Researcher: The target is an EVE domain-containing protein from Acidobacteriota, possibly one domain of it: MNHWLVKEEPEKYPFDEFKKDKKTTWSKVKNYQARNNMREMKRGDMVLYYHSGKERQIVGLAKVTKGGYPSPEDDTWTWVDLSAGKKLKNPVTLKEIKALKMFSDFQLVTHSRLSVVPVKKKHFDKILAMAEKG

The starting design is a 68-residue minibinder: QEPTEAQLDALDLSWQILVDAEEAEGQEGGEQRMRQALERVRRILREAFPDGGLYYTYFYYYAYLFRR

A model of the two together, with the target as the first chain:
Amino acid sequence: MNHWLVKEEPEKYPFDEFKKDKKTTWSKVKNYQARNNMREMKRGDMVLYYHSGKERQIVGLAKVTKGGYPSPEDDTWTWVDLSAGKKLKNPVTLKEIKALKMFSDFQLVTHSRLSVVPVKKKHFDKILAMAEKG
Amino acid sequence: QEPTEAQLDALDLSWQILVDAEEAEGQEGGEQRMRQALERVRRILREAFPDGGLYYTYFYYYAYLFRR
Repeated sequence: MNHWLVKEEPEKYPFDEFKKDKKTTWSKVKNYQARNNMREMKRGDMVLYYHSGKERQIVGLAKVTKGGYPSPEDDTWTWVDLSAGKKLKNPVTLKEIKALKMFSDFQLVTHSRLSVVPVKKKHFDKILAMAEKG
Repeated sequence: QEPTEAQLDALDLSWQILVDAEEAEGQEGGEQRMRQALERVRRILREAFPDGGLYYTYFYYYAYLFRR
């Protein structure tokens, strides 16, 4: 089981809308590094949903229901199917993440333009703990 | 050590049971429904993962994700 983070603009597709839809196909990624990360996603992997733009915070969980597959529109690109999960009670901001040394190698911090990034298990677990204010 | 398709189906079912219970938790009876959902997921995953190590890994990870 691997862990990922996907970025989306809240004004285009907020997590609340994804949660109403229950499922979505992540089909608009046109960046080679992000595509290569999506090709590594497998059914059962966990996903953090990140609101980019002005919000800059992790707001919810999702699960990969279909791992990376060629876009039927153009097989240069890769699609992934996601199921919406829990909305975080306390969103975790990029500012809070940057304040902790343990995240210095986390690609949300080091690769600000990369819209699909891998998440180490230790980072995923810490983010969930921060979301609980535990 | 990759899960079988049947095991992945059990994980998908378990995920959806927990998501549905979490969405209802703010309503009357929500805590009882979450407890019932966790017990149902325990049975589903125990059956799908008869190897105790993988059962414990998946059950407790899902319980952790949906804990209060």

Where does it sit?

Modeller: Every structure and binding effect here is inferred by computation, not observed. The binder's first and third helices lie against target strands and nearby loops and helices. On the first, Glu5, Asp9 and Asp12 form salt bridges with target Arg43, and Asp12 also reaches target Lys63. Binder Trp15 rests on target Met46, Ala62, Lys63 and Gly85, while binder Glu22 and Glu23 pair with target Lys19. From the third helix, Tyr61, Tyr64 and Leu65 meet target Met46, Leu128 and Phe124, respectively.

Researcher: Each trial mutates the baseline, the best design so far. What do Leu8 to Phe and Ala24 to Gln do?

Modeller: They are predicted to improve binding, and both enter the baseline. Phe8 lies against target Arg43 as leucine did, though without the backbone hydrogen bond. An aromatic face may suit arginine's flat, charged end. Position 24 has no stable target contact either way. Binder Trp15 also gains a hydrogen bond to the backbone of target Ala84, so the credit is hard to assign.

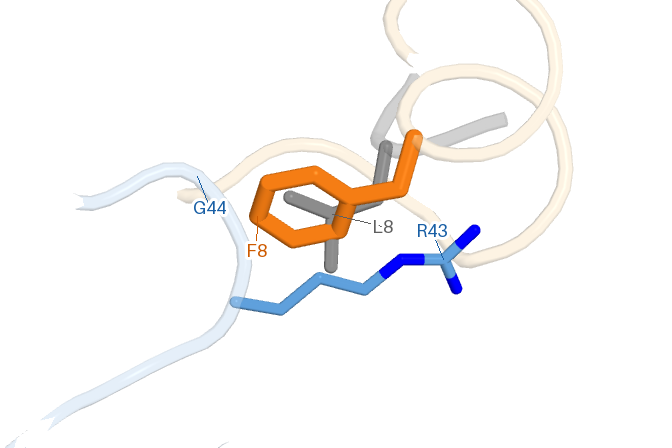
Leu8 to Phe beside target Arg43 and Gly44, with the old side chain gray, the new one orange and target residues blue. In every panel, a dashed line is a polar contact in that particular model; the text counts only contacts that most of the models share.

Researcher: What about Glu22 to His with Tyr56 to Glu?

Modeller: This pair is predicted to improve binding and is carried forward. His22 still leans on target Lys86 but gives up the salt bridge to target Lys19. Position 56, in the third helix, makes no lasting target contact before or after. Binder Arg67 gains a salt bridge with target Glu132, which may help, but the mutated residues' own contacts don't explain the gain.

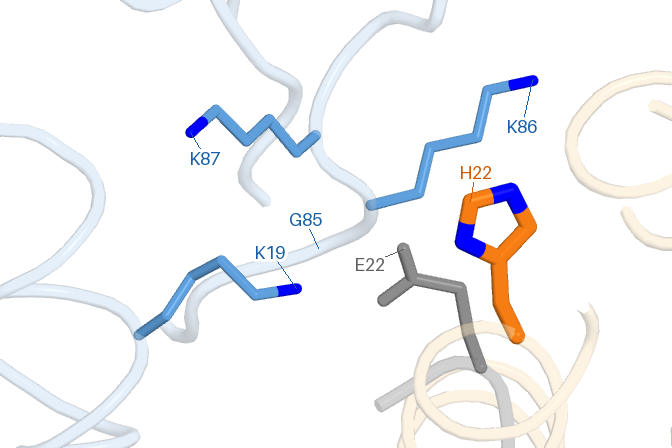
Glu22 to His, with target Lys19, Gly85, Lys86 and Lys87.

Researcher: And Val19 to Gln with Leu65 to Val?

Modeller: Binding is predicted to be greatly impaired, so the baseline stands. Gln19 trades valine's contact with target Gly85 for hydrogen bonds to target Lys22, Ser83 and Ala84. Leu65, in the baseline, touches target Met46 and Phe124 and hydrogen-bonds to Lys86 through the backbone. The shorter valine reaches only target Met46 and Leu61. The new polar contacts may be a poor exchange for close nonpolar packing.

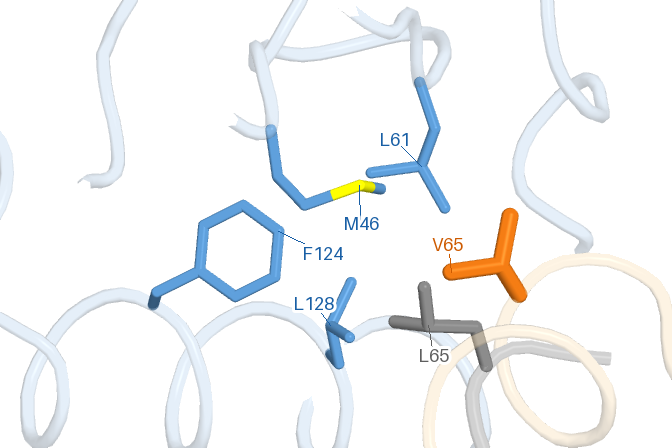
Leu65 to Val, with target Met46, Leu61, Phe124 and Leu128.

Researcher: How do Gln16 to Glu and His22 to Tyr fare?

Modeller: They are predicted to leave binding about the same, and neither is kept. Gln16 only grazes target Lys22, whereas Glu16 forms a salt bridge with target Lys23. Tyr22 rests on target Lys86 just as histidine does. Either ring seems acceptable there, and an extra salt bridge need not bring a net gain.

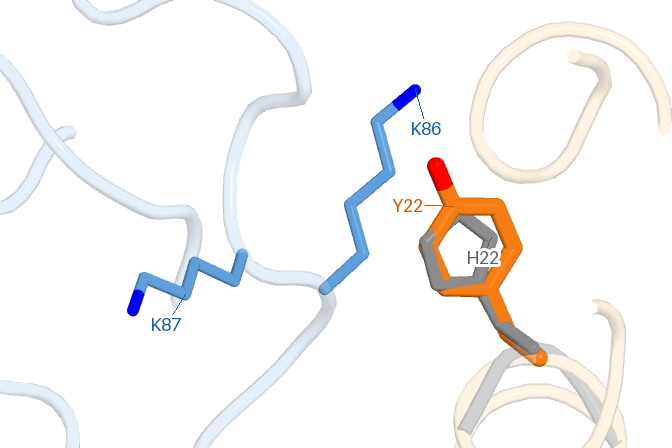
His22 to Tyr next to target Lys86 and Lys87.

Researcher: Suppose we take Glu2 to Trp and Phe66 to Gln.

Modeller: That is predicted to impair binding severely. Trp2, near the binder's N-terminus, settles against target Lys42, which glutamate hardly reached. But Gln66 gives up most of phenylalanine's contact with target Lys86, and binder Val19 loses target Gly85. A ring at 66 may cover lysine's hydrocarbon stem better than an amide does.

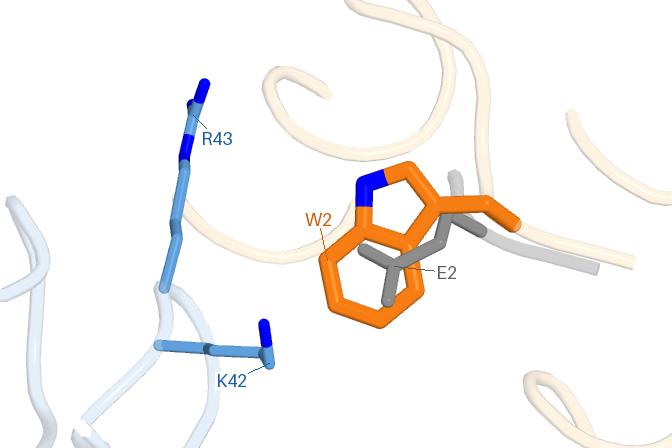
Glu2 to Trp near target Lys42 and Arg43.

Researcher: What happens with Glu5 to Arg and Val19 to Ile?

Modeller: The pair is predicted to impair binding sharply. Arg5 loses the salt bridge to target Arg43 and brings a like charge near it. Ile19 loses target Gly85 and only brushes Ser83 and Ala84, while binder Glu23 parts from target Lys19. Charge repulsion and a poorer fit at 19 could both contribute.

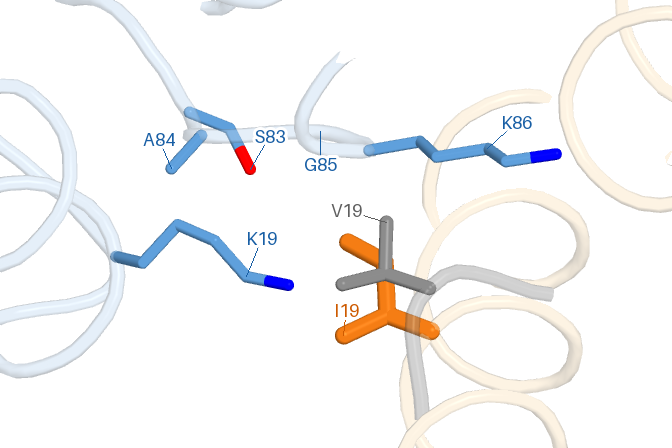
Val19 to Ile, with target Lys19, Ser83, Ala84, Gly85 and Lys86.

Researcher: And Asp12 to His with His22 to Met?

Modeller: These are predicted to impair binding heavily. The variant has no reliable placement on the target, so I can describe only the old contacts. Asp12 bridges target Arg43 and Lys63, a job that a mostly neutral histidine is ill suited to. Met22 also removes the ring lying on target Lys86.

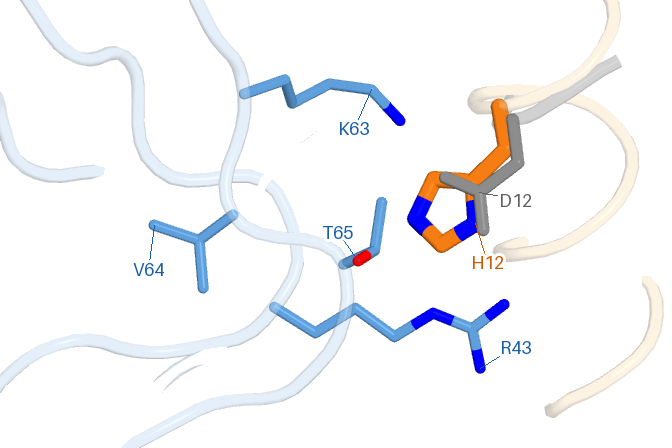
Asp12 to His, with the variant laid onto the baseline's pose, near target Arg43, Lys63, Val64 and Thr65.

Researcher: What about Trp15 to Asp and Leu65 to Tyr?

Modeller: Together they are predicted to impair binding drastically, and the bound arrangement becomes uncertain. Trp15 spans target Met46, Ala62, Lys63, Ala84 and Gly85 and hydrogen-bonds to Ser83 and the Ala84 backbone. A small, charged aspartate could hardly cover that surface. Tyrosine may also be too bulky for leucine's place by target Met46 and Phe124.

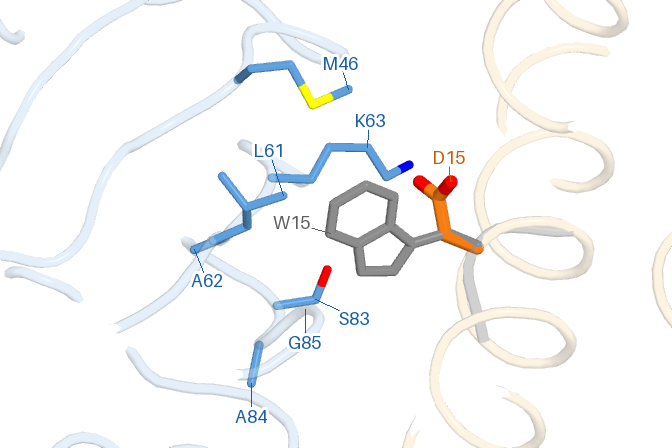
Trp15 to Asp, with the variant laid onto the baseline's pose, among target Met46, Leu61, Ala62, Lys63, Ser83, Ala84 and Gly85.

Researcher: How about Asp12 to Arg with Arg67 to Gln?

Modeller: Binding is predicted to be strongly impaired, with no trustworthy model of the complex. Arg12 would put a positive charge where aspartate paired with target Arg43 and Lys63. Gln67, in the binder's tail, lacks the charge for a salt bridge with target Glu132. Lost charge pairing is a plausible cause.

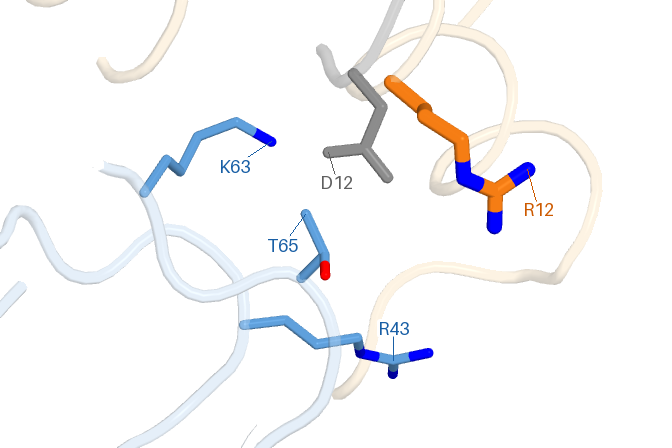
Asp12 to Arg beside target Arg43, Lys63 and Thr65.

Researcher: And Val19 to Ile, this time with Tyr62 to Ser?

Modeller: This combination is predicted to impair binding greatly, and its position on the target is unresolved. In the baseline, Val19 touches target Gly85 and Tyr62 covers target Met46. Serine would probably leave that methionine less shielded, and isoleucine may crowd the glycine.

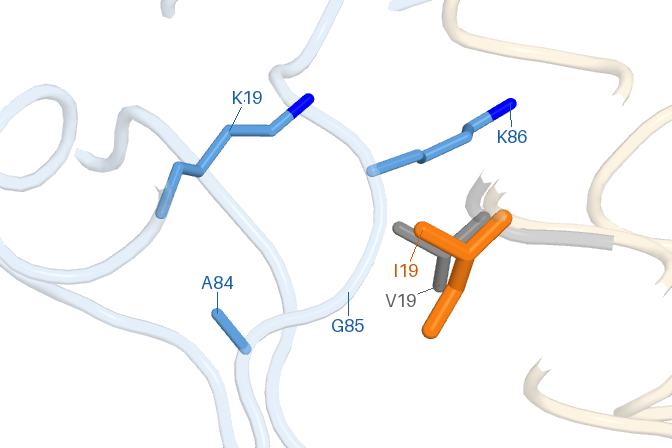
Val19 to Ile near target Lys19, Ala84, Gly85 and Lys86.

Researcher: What do Glu5 to Asp and Arg68 to Asp do?

Modeller: Binding is predicted to be essentially unchanged, so the baseline stays. The shorter Asp5 loses the salt bridge and scarcely reaches target Arg43. At the C-terminus, Asp68 gains one with target Lys86, which arginine only skimmed. The changes may cancel, or both may matter little.

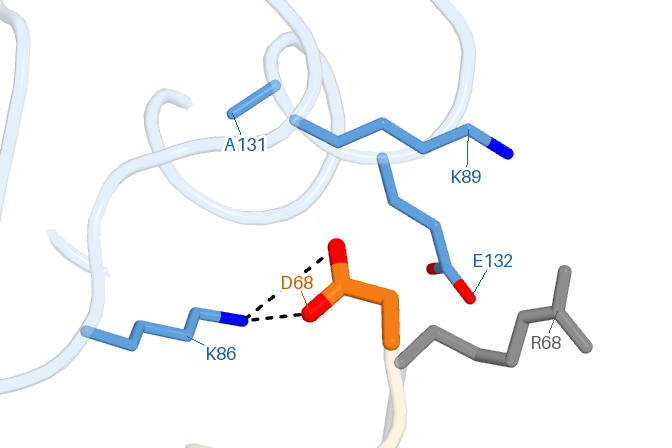
Arg68 to Asp, with target Lys86, Lys89, Ala131 and Glu132.

Researcher: What about Leu65 to Met with Arg67 to Gln?

Modeller: They are predicted to impair binding. Met65 keeps leucine's contacts and adds target Leu61, but Gln67 loses the salt bridge with target Glu132, and binder Tyr61 shifts from target Met46 toward Phe124. The missing charge pair is a likely suspect, though methionine could contribute too.

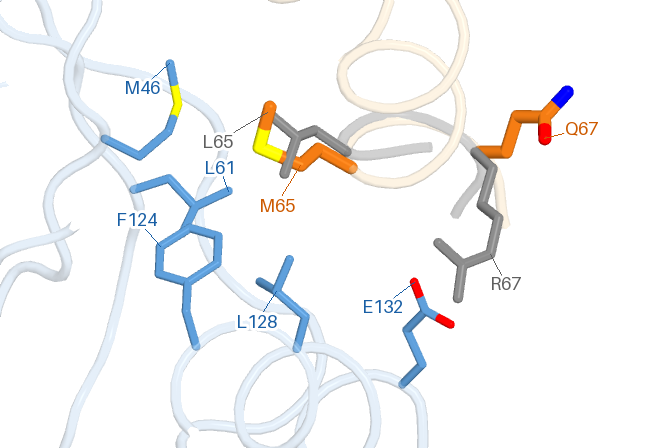
Leu65 to Met and Arg67 to Gln, with target Met46, Leu61, Phe124, Leu128 and Glu132.

Researcher: And Glu23 to Asp with Gly52 to Pro?

Modeller: These are predicted to improve binding, and both join the baseline. Asp23 keeps the salt bridge to target Lys19, though it loses glutamate's packing there. Position 52 has no persistent target contact either way, but proline may stiffen the start of the third helix. Further along, binder Tyr64 gains a hydrogen bond to target Asp125 and contact with Leu128. Neither mutation can be credited alone.

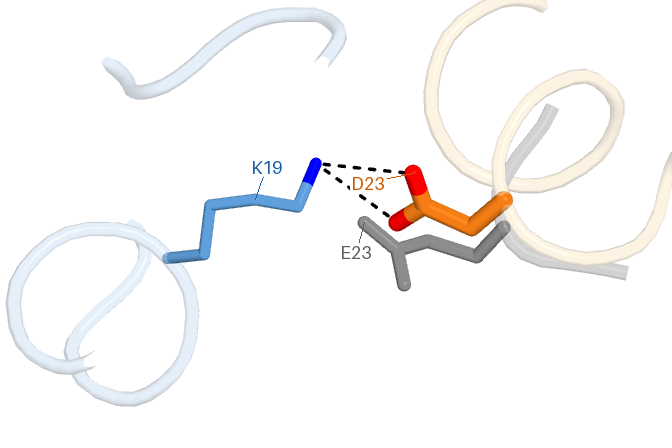
Glu23 to Asp facing target Lys19.

Researcher: How do Glu5 to Asp and Tyr55 to Ala turn out?

Modeller: They are predicted to make little difference to binding and are not retained. This time Asp5 holds the salt bridge with target Arg43, so either acid seems workable. Neither residue at 55 engages the target consistently, which may be why the ring is dispensable.

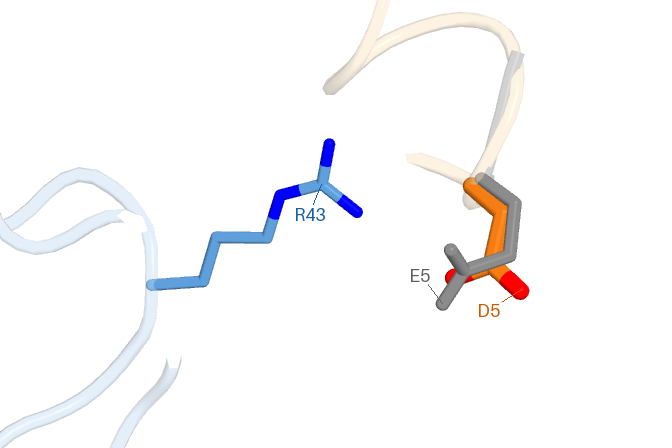
Glu5 to Asp next to target Arg43.

Researcher: Suppose we take Val19 to Phe and Phe66 to Trp.

Modeller: That is predicted to impair binding. Beyond target Gly85, Phe19 now touches Lys19, Lys22 and Ala84, and Trp66 adds target Gly85 to Lys86. Yet binder Trp15, Tyr62 and Tyr64 lose hydrogen bonds to target Ser83, Lys63 and Asp125, respectively. The larger rings may nudge both helices out of their best alignment.

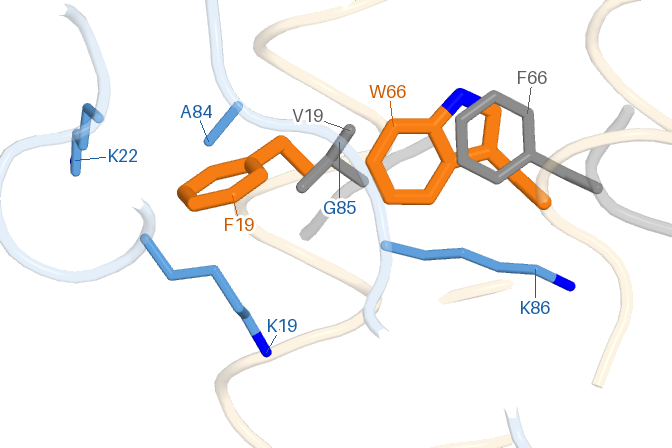
Val19 to Phe and Phe66 to Trp, with target Lys19, Lys22, Ala84, Gly85 and Lys86.

Researcher: And Phe8 to Val with Asp23 to Gln?

Modeller: The pair is predicted to impair binding severely, leaving no dependable bound structure. Valine removes the ring against target Arg43, and glutamine removes the charge paired with target Lys19. That could loosen the first helix at both ends.

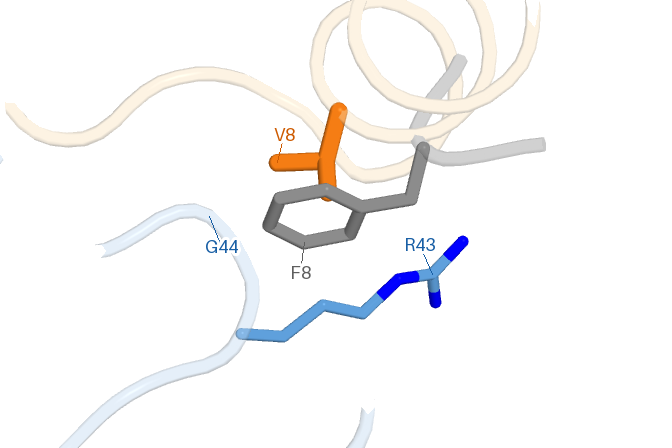
Phe8 to Val beside target Arg43 and Gly44.

Researcher: Which design is best overall?

Modeller: The one carrying Phe8, His22, Asp23, Gln24, Pro52 and Glu56. It is predicted to bind far better than the start, with a confidently modelled interface: QEPTEAQFDALDLSWQILVDAHDQEGQEGGEQRMRQALERVRRILREAFPDPGLYETYFYYYAYLFRR

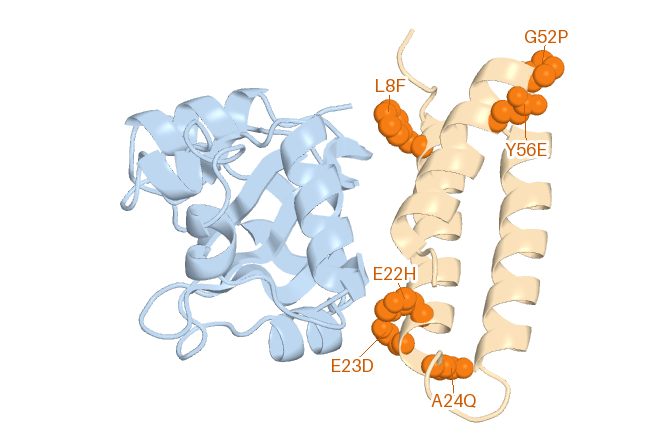
The whole final complex, target pale blue and binder pale orange, with side chains that differ from the start as orange spheres.

Researcher: So what does this target want from a binder?

Modeller: The mutations came in pairs, so single preferences are inferences. The predictions favor acids at binder positions 5, 9 and 12, facing target Arg43 and Lys63, and at 23, facing Lys19, plus an arginine at 67 for target Glu132. They favor Trp15 across the target's strands, compact Val19 against target Gly85, and Leu65 by target Met46 and Phe124. Rings suit binder position 8 against target Arg43 and positions 22 and 66 against target Lys86, while the binder's tyrosines at 61, 62 and 64 combine packing with hydrogen bonds. The predictions argue against positive charges facing target Arg43, removing the acid at 12, enlarging Val19, and swapping the contacting rings for small or polar side chains. Added contacts are no guide alone, since they can come at the expense of existing ones.